The starting design was a 119-residue nanobody (VHH), modelled against a rhodanese domain-containing protein from Flavobacteriales, of which the sequence used may be a single domain. None of the binders was made or assayed, and all structures and effects on binding are predictions.

Target: MKTICPKECKLKMQDNPSLKVVDIREAFEYEFCNLGNVHIPMQDFLDNVDSLDKTKTYVLMCKSGNRASALANLLICEKGLNNILVMEGGIMGWKEKNDPSLNIE

Starting nanobody: QVQLVESGGGLVQAGGSLRLSCGASGTISGIYYVGWYRQASGKQRELVASIYIGDDTSYADSVKGRFTISRDNAKNTVYLQMNSLKPEDTAVYYCKAAQYRRGRNYQYWGQGTQVTVSS

The two are predicted to dock like this:
């Protein structure tokens, strides 16, 4: 399971269209605060994993990184995927490194 | 197959506490999510609290600070501690488990347990 820090992720998003950040949190978490990225709750992500584009790199983001790490490990063990990264510290890590004005609650 | 059994519901006065239990049995490997949902009479079922593998938890705004979800892996049981109960918490409470096994995502529901909070 590989990770990416929020600063590196922000830089790569600017010039790498194959890198997709996916917010895997619950709907009420996303509605309260989000980064405007694609939102696919963890259960829905698992339901559609066979439809993932193998040419893309998916950066999983949750609140703190714990759910995203669990999902990445499931995908590696069950599907052998190698195109999954975990955002270190999740949206809390993004707040800390990139945007302290976020109110995540 | 996974079987879920809720317990711990009942009648309680406003301000009181209850602890719900969701016991899991059967082929439980690969369970990555347990959520507590509630359905008040005439309303849609709504998520109240959830716990993921790795012990990451989430709560609906209406219960934050009052409800706590936790799990005991030795007993294969997830708990919902409900404190400072209000009449608005009256509902049937269901647990749901999600399991990822052999490349497939499965979902299971319990039968529900009634919680009634009197004013």
């Amino acid at each position: 399971m590989k990770t990416i820090c929020p600063k590196e992720c922000k830089l790569k998003m600017q010039d790498n269209p194959s890198l997709k950040v996916v917010d895997i949190r619950e709907a009420f978490e996303y509605e309260f605060c989000n980064l405007g990225n694609v939102h696919i709750p963890m259960q829905d992500f698992l339901d559609n994993v066979d439809s993932l584009d193998k040419t893309k790199t998916y950066v999983l983001m949750c609140k703190s990184g714990n759910r995203a790490s669990a999902l990445a490990n499931l995908l590696i063990c069950e599907k052998g995927l190698n195109n999954i990264l975990v955002m270190e510290g999740g949206i809390m890590g993004w707040k800390e490194k990139n945007d302290p004005s976020l109110n995540i609650e | 197959q996974v079987q879920l059994v809720e317990s711990g519901g009942g009648l309680v006065q406003a301000g009181g506490s209850l602890r719900l239990s969701c016991g899991a049995s059967g082929t439980i490997s690969g369970i990555y999510y347990v959520g507590w949902y509630r359905q008040a009479s005439g309303k849609q079922r709504e998520l109240v609290a959830s716990i993921y593998i790795g012990d990451d938890t989430s709560y609906a705004d209406s219960v934050k600070g009052r409800f706590t979800i936790s799990r005991d892996n030795a007993k294969n049981t997830v708990y919902l501690q409900m404190n400072s109960l209000k009449p608005e918490d009256t509902a049937v409470y269901y647990c749901k488990a999600a399991q990822y096994r052999r490349g497939r995502n499965y979902q299971y529901w319990g039968q529900g347990t009634q919680v009634t909070v009197s004013s």

Residues are numbered sequentially along each chain, not by an antibody scheme. In the starting model, CDR1 residues Y32 and Y33 lay against target Q43, with Y32 also reaching M42, L46 and L74. From CDR2, Y52 hydrogen-bonded to target E26, D56 formed a salt bridge with R67, and S58 joined framework L47 against F28. CDR3 ran along target Q43, L46, D47 and E78. Each variant was built on the best design so far and compared with it.

I53R changed a CDR2 isoleucine that only grazed target A70. The prediction was a large regression in binding. No reliable pose was obtained, so the contacts offered no explanation, although a long, charged side chain may be hard to accommodate beside this largely nonpolar patch.

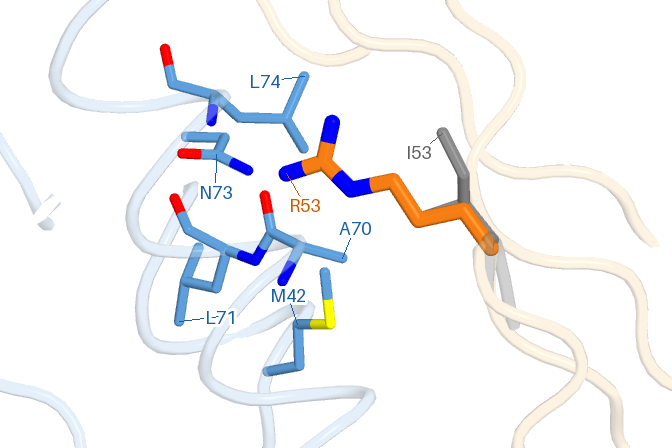
I53R laid onto the earlier design's pose near target M42, A70 and L74, with the old side chain gray, the new one orange and target residues blue. Here and below, any dashes link polar atoms that lie close in one sampled model; only those that persist from model to model count as bonds in the text.

Q107H replaced a CDR3 glutamine in marginal contact with target Q43. It appeared to help predicted binding greatly and was carried forward. H107 hydrogen-bonded to target D47, plausibly because its compact ring held a donor near the carboxylate. Elsewhere, binder A60 gained contact with target F28 and the G103 backbone bonded to K79, while Y32 left L74 and S58 lost its hydrogen bond to E29.

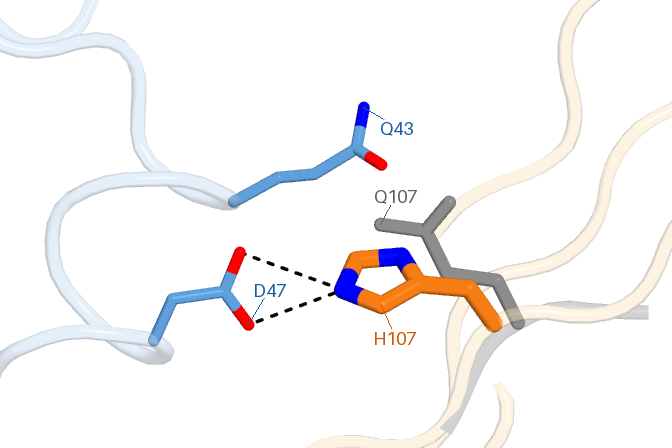
Q107H with target Q43 and D47.

Y52F+I53L+R101K altered the tyrosine that bonded to target E26 and lay against M42 and R67, along with two residues at the fringes of A70 and E78. The variant was predicted to be much less able to bind. It had no dependable pose, and the loss could not be assigned to any one mutation.

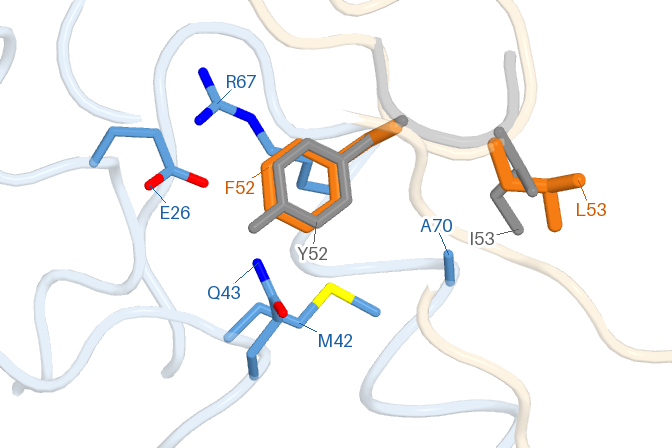
Y52F and I53L laid onto the earlier design's pose near target E26, M42, R67 and A70.

S50I enlarged a CDR2 serine that just reached target E26. The computed result was a heavy loss for binding. I50 rested against E26, binder A60 left F28, and some contacts appeared elsewhere, including a hydrogen bond from Y33 to target Q43. A branched hydrocarbon probably crowded the glutamate while offering its charge no polar partner.

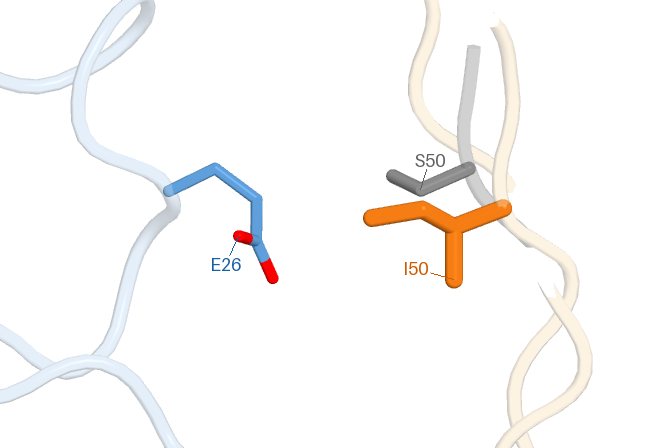
S50I with target E26.

D56E lengthened the CDR2 side chain that formed a salt bridge with target R67. The complex was expected to be about as stable as before, and the mutation was not kept. E56 preserved the bridge, while binder Y52 gained a hydrogen bond to R67 and lost contact with M42. The charge seemed to matter more here than the exact reach.

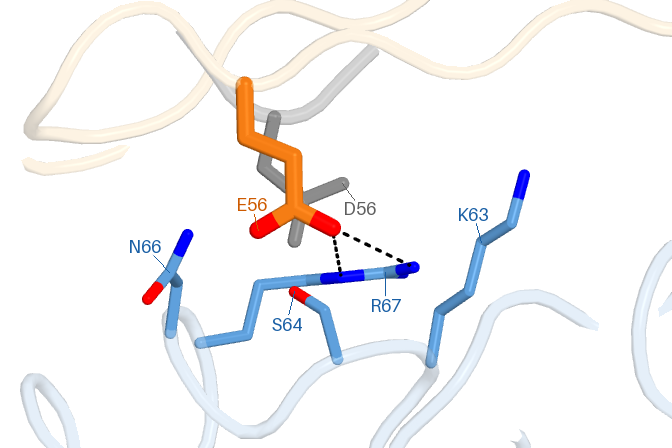
D56E with target K63, S64, N66 and R67.

Y32E changed the CDR1 tyrosine that covered target M42, Q43 and L46. Predicted binding fell far below that of the best design so far. The variant could not be placed with confidence. Exchanging a broad ring for a carboxylate would be expected to remove packing and put a charge against methionine and leucine.

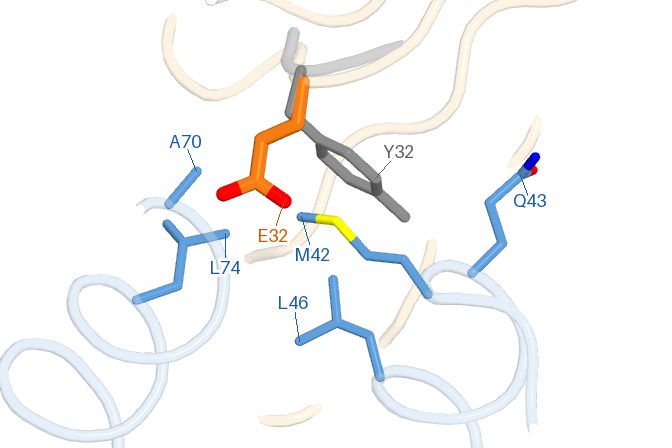
Y32E laid onto the earlier design's pose near target M42, Q43, L46 and L74.

N105D altered a CDR3 asparagine that touched target L46 and hydrogen-bonded to both D47 and the Q43 backbone. It appeared to hurt predicted binding severely. No trustworthy pose emerged. Aspartate has nearly the same shape but lacks the amide donor, so it probably could not make those bonds and would face another negative charge.

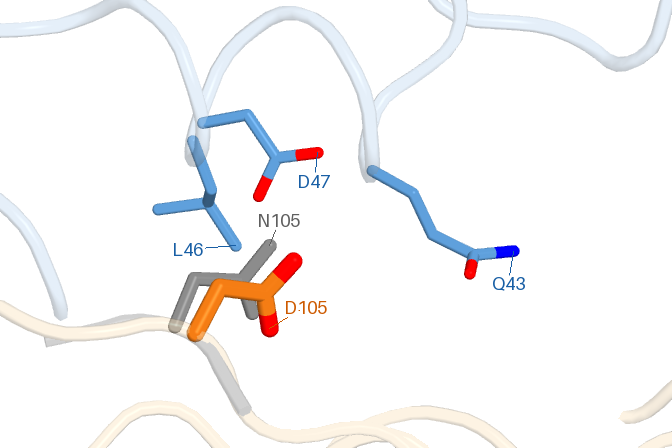
N105D with target Q43, L46 and D47.

Y52W put a larger ring at the CDR2 position that contacted target E26, M42 and R67. The binder was predicted to be less able to bind. W52 still lay against M42 and R67 but no longer engaged E26, suggesting that the bulkier indole fitted less well among these residues.

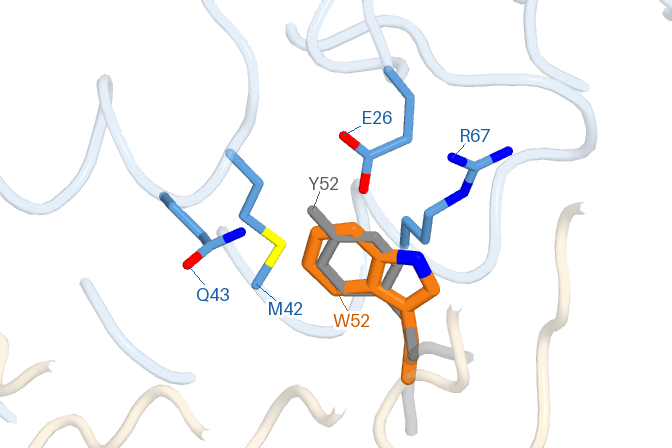
Y52W with target E26, M42, Q43 and R67.

G30S+Y100F+R102E combined a CDR1 position that had no stable target contact with two in CDR3. Y100 had rested on target L46, L74 and E78, and R102 had bonded to E78 through its backbone. The combination was a predicted gain for binding, and all three mutations were carried forward. F100 and E102 kept the same contacts, and S30 remained uninvolved. Phenylalanine may suit the leucine surface, but the contacts did not explain the gain and no mutation was tested alone.

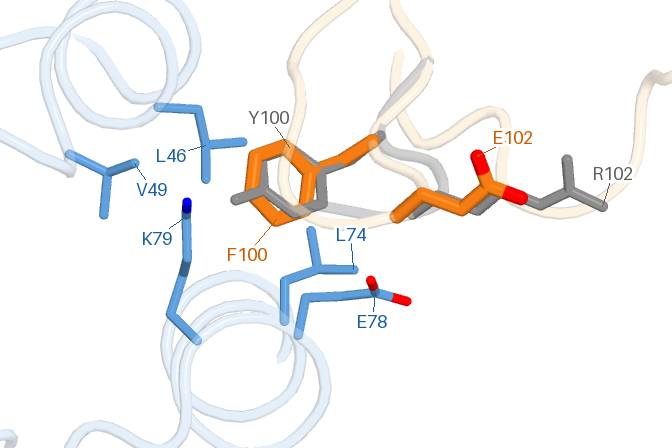
Y100F and R102E with target L46, V49, L74, E78 and K79.

Y52F, now on its own, removed the hydroxyl that bonded to target E26. The modelled complex was about as stable as before, and tyrosine was retained. F52 lay against E26, M42 and R67. Taken with the tryptophan result, this suggested that a ring of the right size mattered more than the hydrogen bond.

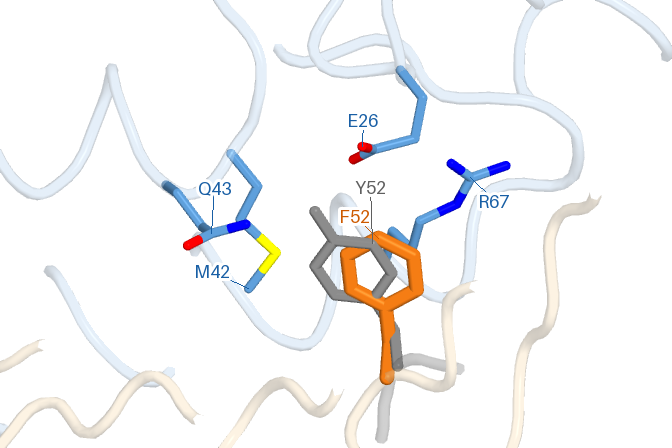
Y52F with target E26, M42, Q43 and R67.

Y33L replaced the CDR1 tyrosine that rested against target Q43. The result was a large regression in predicted binding, with no reliable pose. Although Y33 had engaged little of the target, its flat ring may have supported the glutamine or neighbouring binder residues in a way that leucine could not.

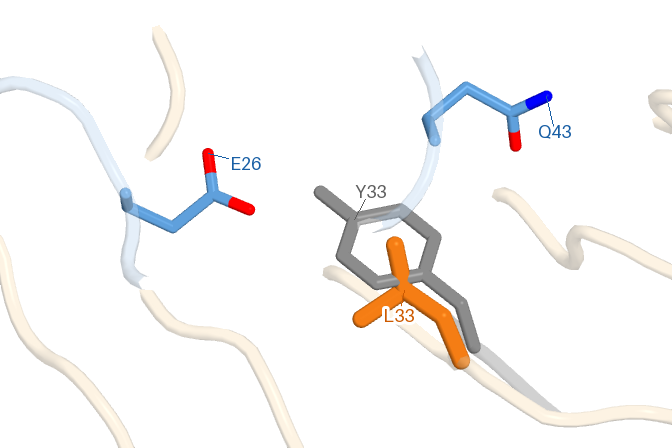
Y33L with target E26 and Q43.

N105D was tried again on the updated design, where the asparagine still bonded to target D47 and the Q43 backbone. It again appeared very damaging to predicted binding. This time a pose was available, in which D105 still touched L46 but had lost its hydrogen bonds and sat close to the like-charged D47. Binder G103 also lost its bond to K79. The model supported the inference that position 105 needed a donor.

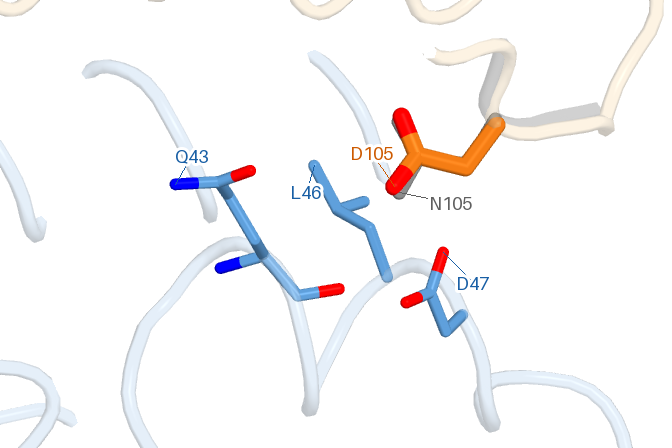
N105D in the updated design, with target Q43, L46 and D47.

H107R exchanged the histidine that bonded to target D47 for a longer, positively charged residue. The variant was expected to be less able to bind. R107 nevertheless formed a salt bridge with D47 and hydrogen-bonded to the side chain and backbone of Q43, while binder A60 lost contact with F28. The local contacts did not account for the decline, though accommodating arginine may have shifted the binder.

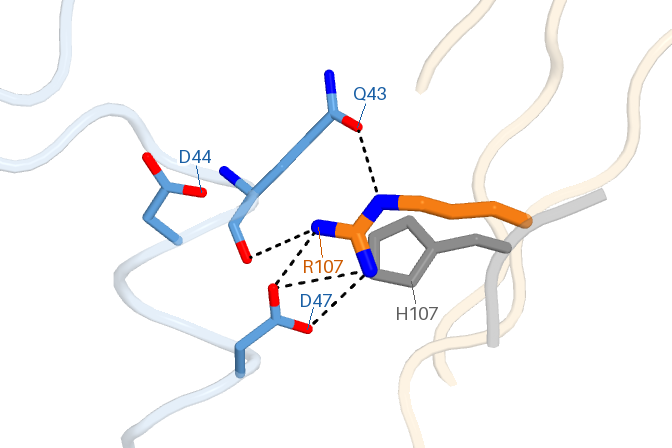
H107R with target Q43, D44 and D47.

S58D changed a CDR2 serine lying against target F28 and E29. It was a major loss for predicted binding, and the pose was unresolved. A carboxylate here would face an aromatic ring flanked by target E26 and E29, making charge repulsion a likely cause.

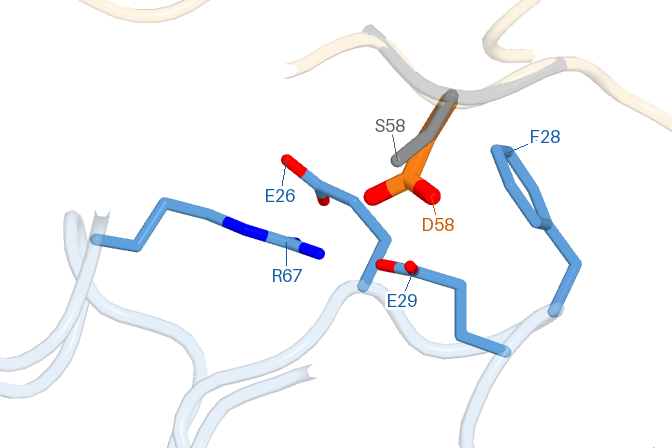
S58D laid onto the earlier design's pose near target E26, F28, E29 and R67.

G103Y added a side chain to the CDR3 glycine whose backbone bonded to target E78 and K79. The complex was predicted to be less stable. Y103 lay against both residues and kept the K79 bond but lost the one to E78. Glycine may have allowed a loop conformation that was worth more than the added packing.

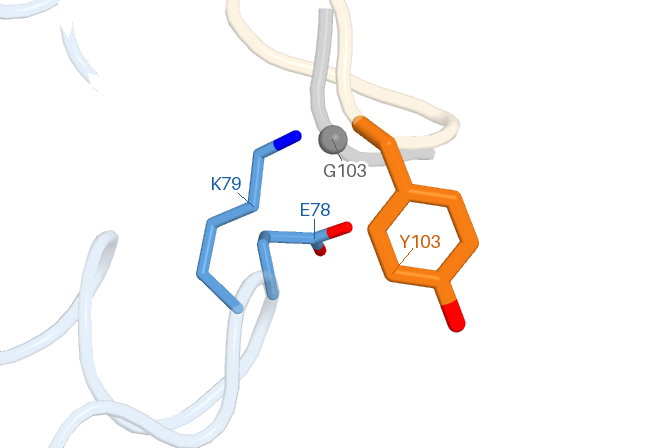
G103Y with target E78 and K79.

S58P returned to the serine beside target F28 and E29. It was a predicted improvement in binding and became the best design so far. P58 rested on E26 and F28, and binder S50 gained a hydrogen bond to E26, although G103 lost its bond to K79. The uncharged proline ring probably complemented the phenylalanine, and it may also have steadied the backbone.

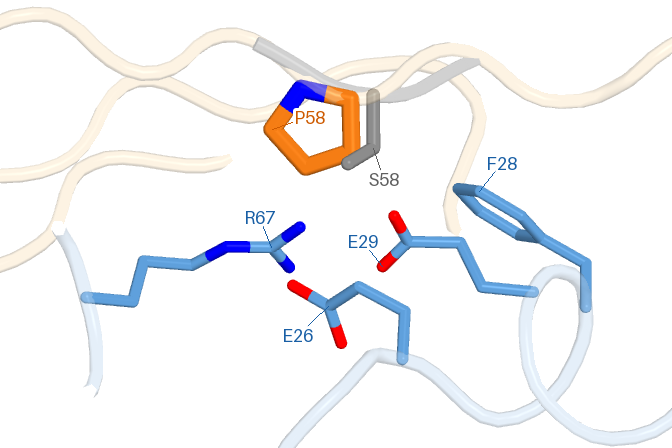
S58P with target E26, F28, E29 and R67.

S50D altered the serine that now hydrogen-bonded to target E26. It appeared to hurt predicted binding badly, leaving no credible pose. The mutation would have swapped a donor for a negative charge next to the glutamate. Together with S50I, it suggested a need for a small, neutral, polar residue.

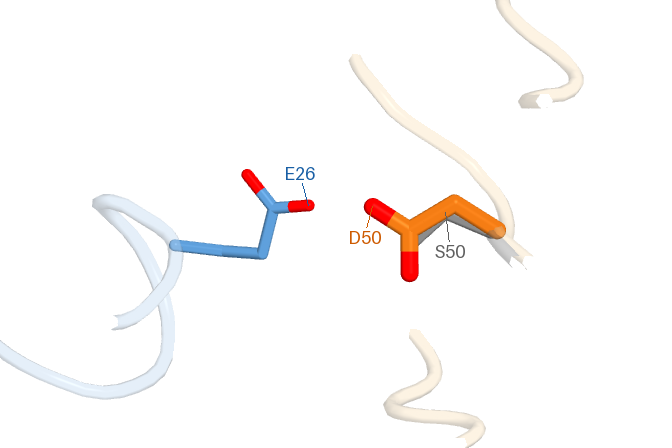
S50D laid onto the earlier design's pose near target E26.

R101K changed a CDR3 arginine that only brushed target E78. The binder was predicted to be about as able to bind as before, and the mutation was not adopted. K101 was equally peripheral. Because Y52F was also neutral alone, I53L became the main suspect in Y52F+I53L+R101K, although it was never isolated and the parent designs differed.

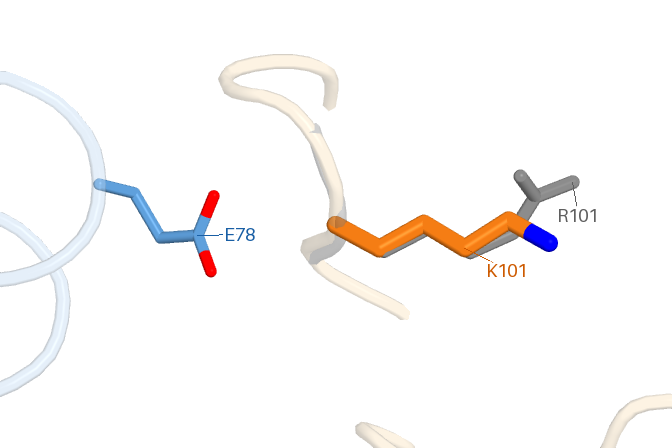
R101K with target E78.

D56P+P58D+E102S replaced the aspartate paired with target R67, the proline on E26 and F28, and the glutamate whose backbone bonded to E78. The combination was a large loss for predicted binding. P56 gave up the salt bridge and only grazed target N66, D58 sat close to the like-charged E29, and S102 kept the backbone bond. Binder S50 and A60 also lost their contacts with E26 and F28. The missing bridge and the added repulsion were both plausible causes, the latter consistent with S58D, but their effects could not be separated.

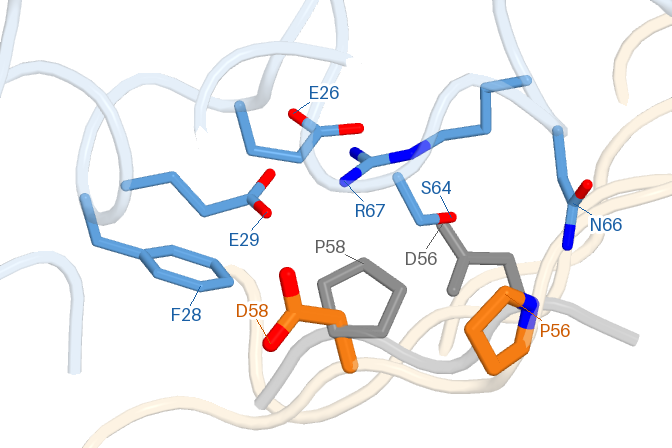
P58D and D56P with target E26, F28, E29, N66 and R67.

The best design overall carried G30S+S58P+Y100F+R102E+Q107H. It was predicted to bind far better than the starting design, and its interface was modelled with confidence. Its framework also reached target E105, which formed a salt bridge with binder K64 and lay near the like-charged D61.

Final nanobody: QVQLVESGGGLVQAGGSLRLSCGASGTISSIYYVGWYRQASGKQRELVASIYIGDDTPYADSVKGRFTISRDNAKNTVYLQMNSLKPEDTAVYYCKAAQFREGRNYHYWGQGTQVTVSS

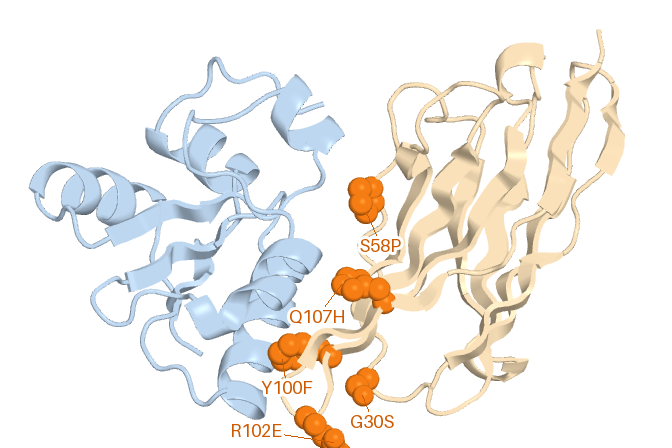
The final complex, with the target pale blue, the binder pale orange and side chains that differ from the start as orange spheres.

Overall, the predictions favored aromatic cover over the target's M42, Q43, L46 and L74 surface. The best design supplied it with tyrosines at binder positions 32 and 33, tyrosine at 52 (where phenylalanine also served) and phenylalanine at 100. Target D47 was best met by compact hydrogen-bond donors, asparagine at 105 and histidine at 107. Around target E26 and F28, the models favored a small serine at 50 and proline at 58, while R67 paired with either acidic residue at 56. Target E78 was held by the CDR3 backbone, with glycine preferred at 103 and either arginine or lysine tolerated at 101.

The predictions argued against acidic side chains at binder positions 50, 58 and 105, which faced target carboxylates, and against glutamate at 32 or leucine at 33. Isoleucine at 53 was best left in place. Larger residues at 50, 52, 103 and 107 also lowered predicted binding, even where they added contacts, so the models favored a close fit in size and charge over simply touching more of the target.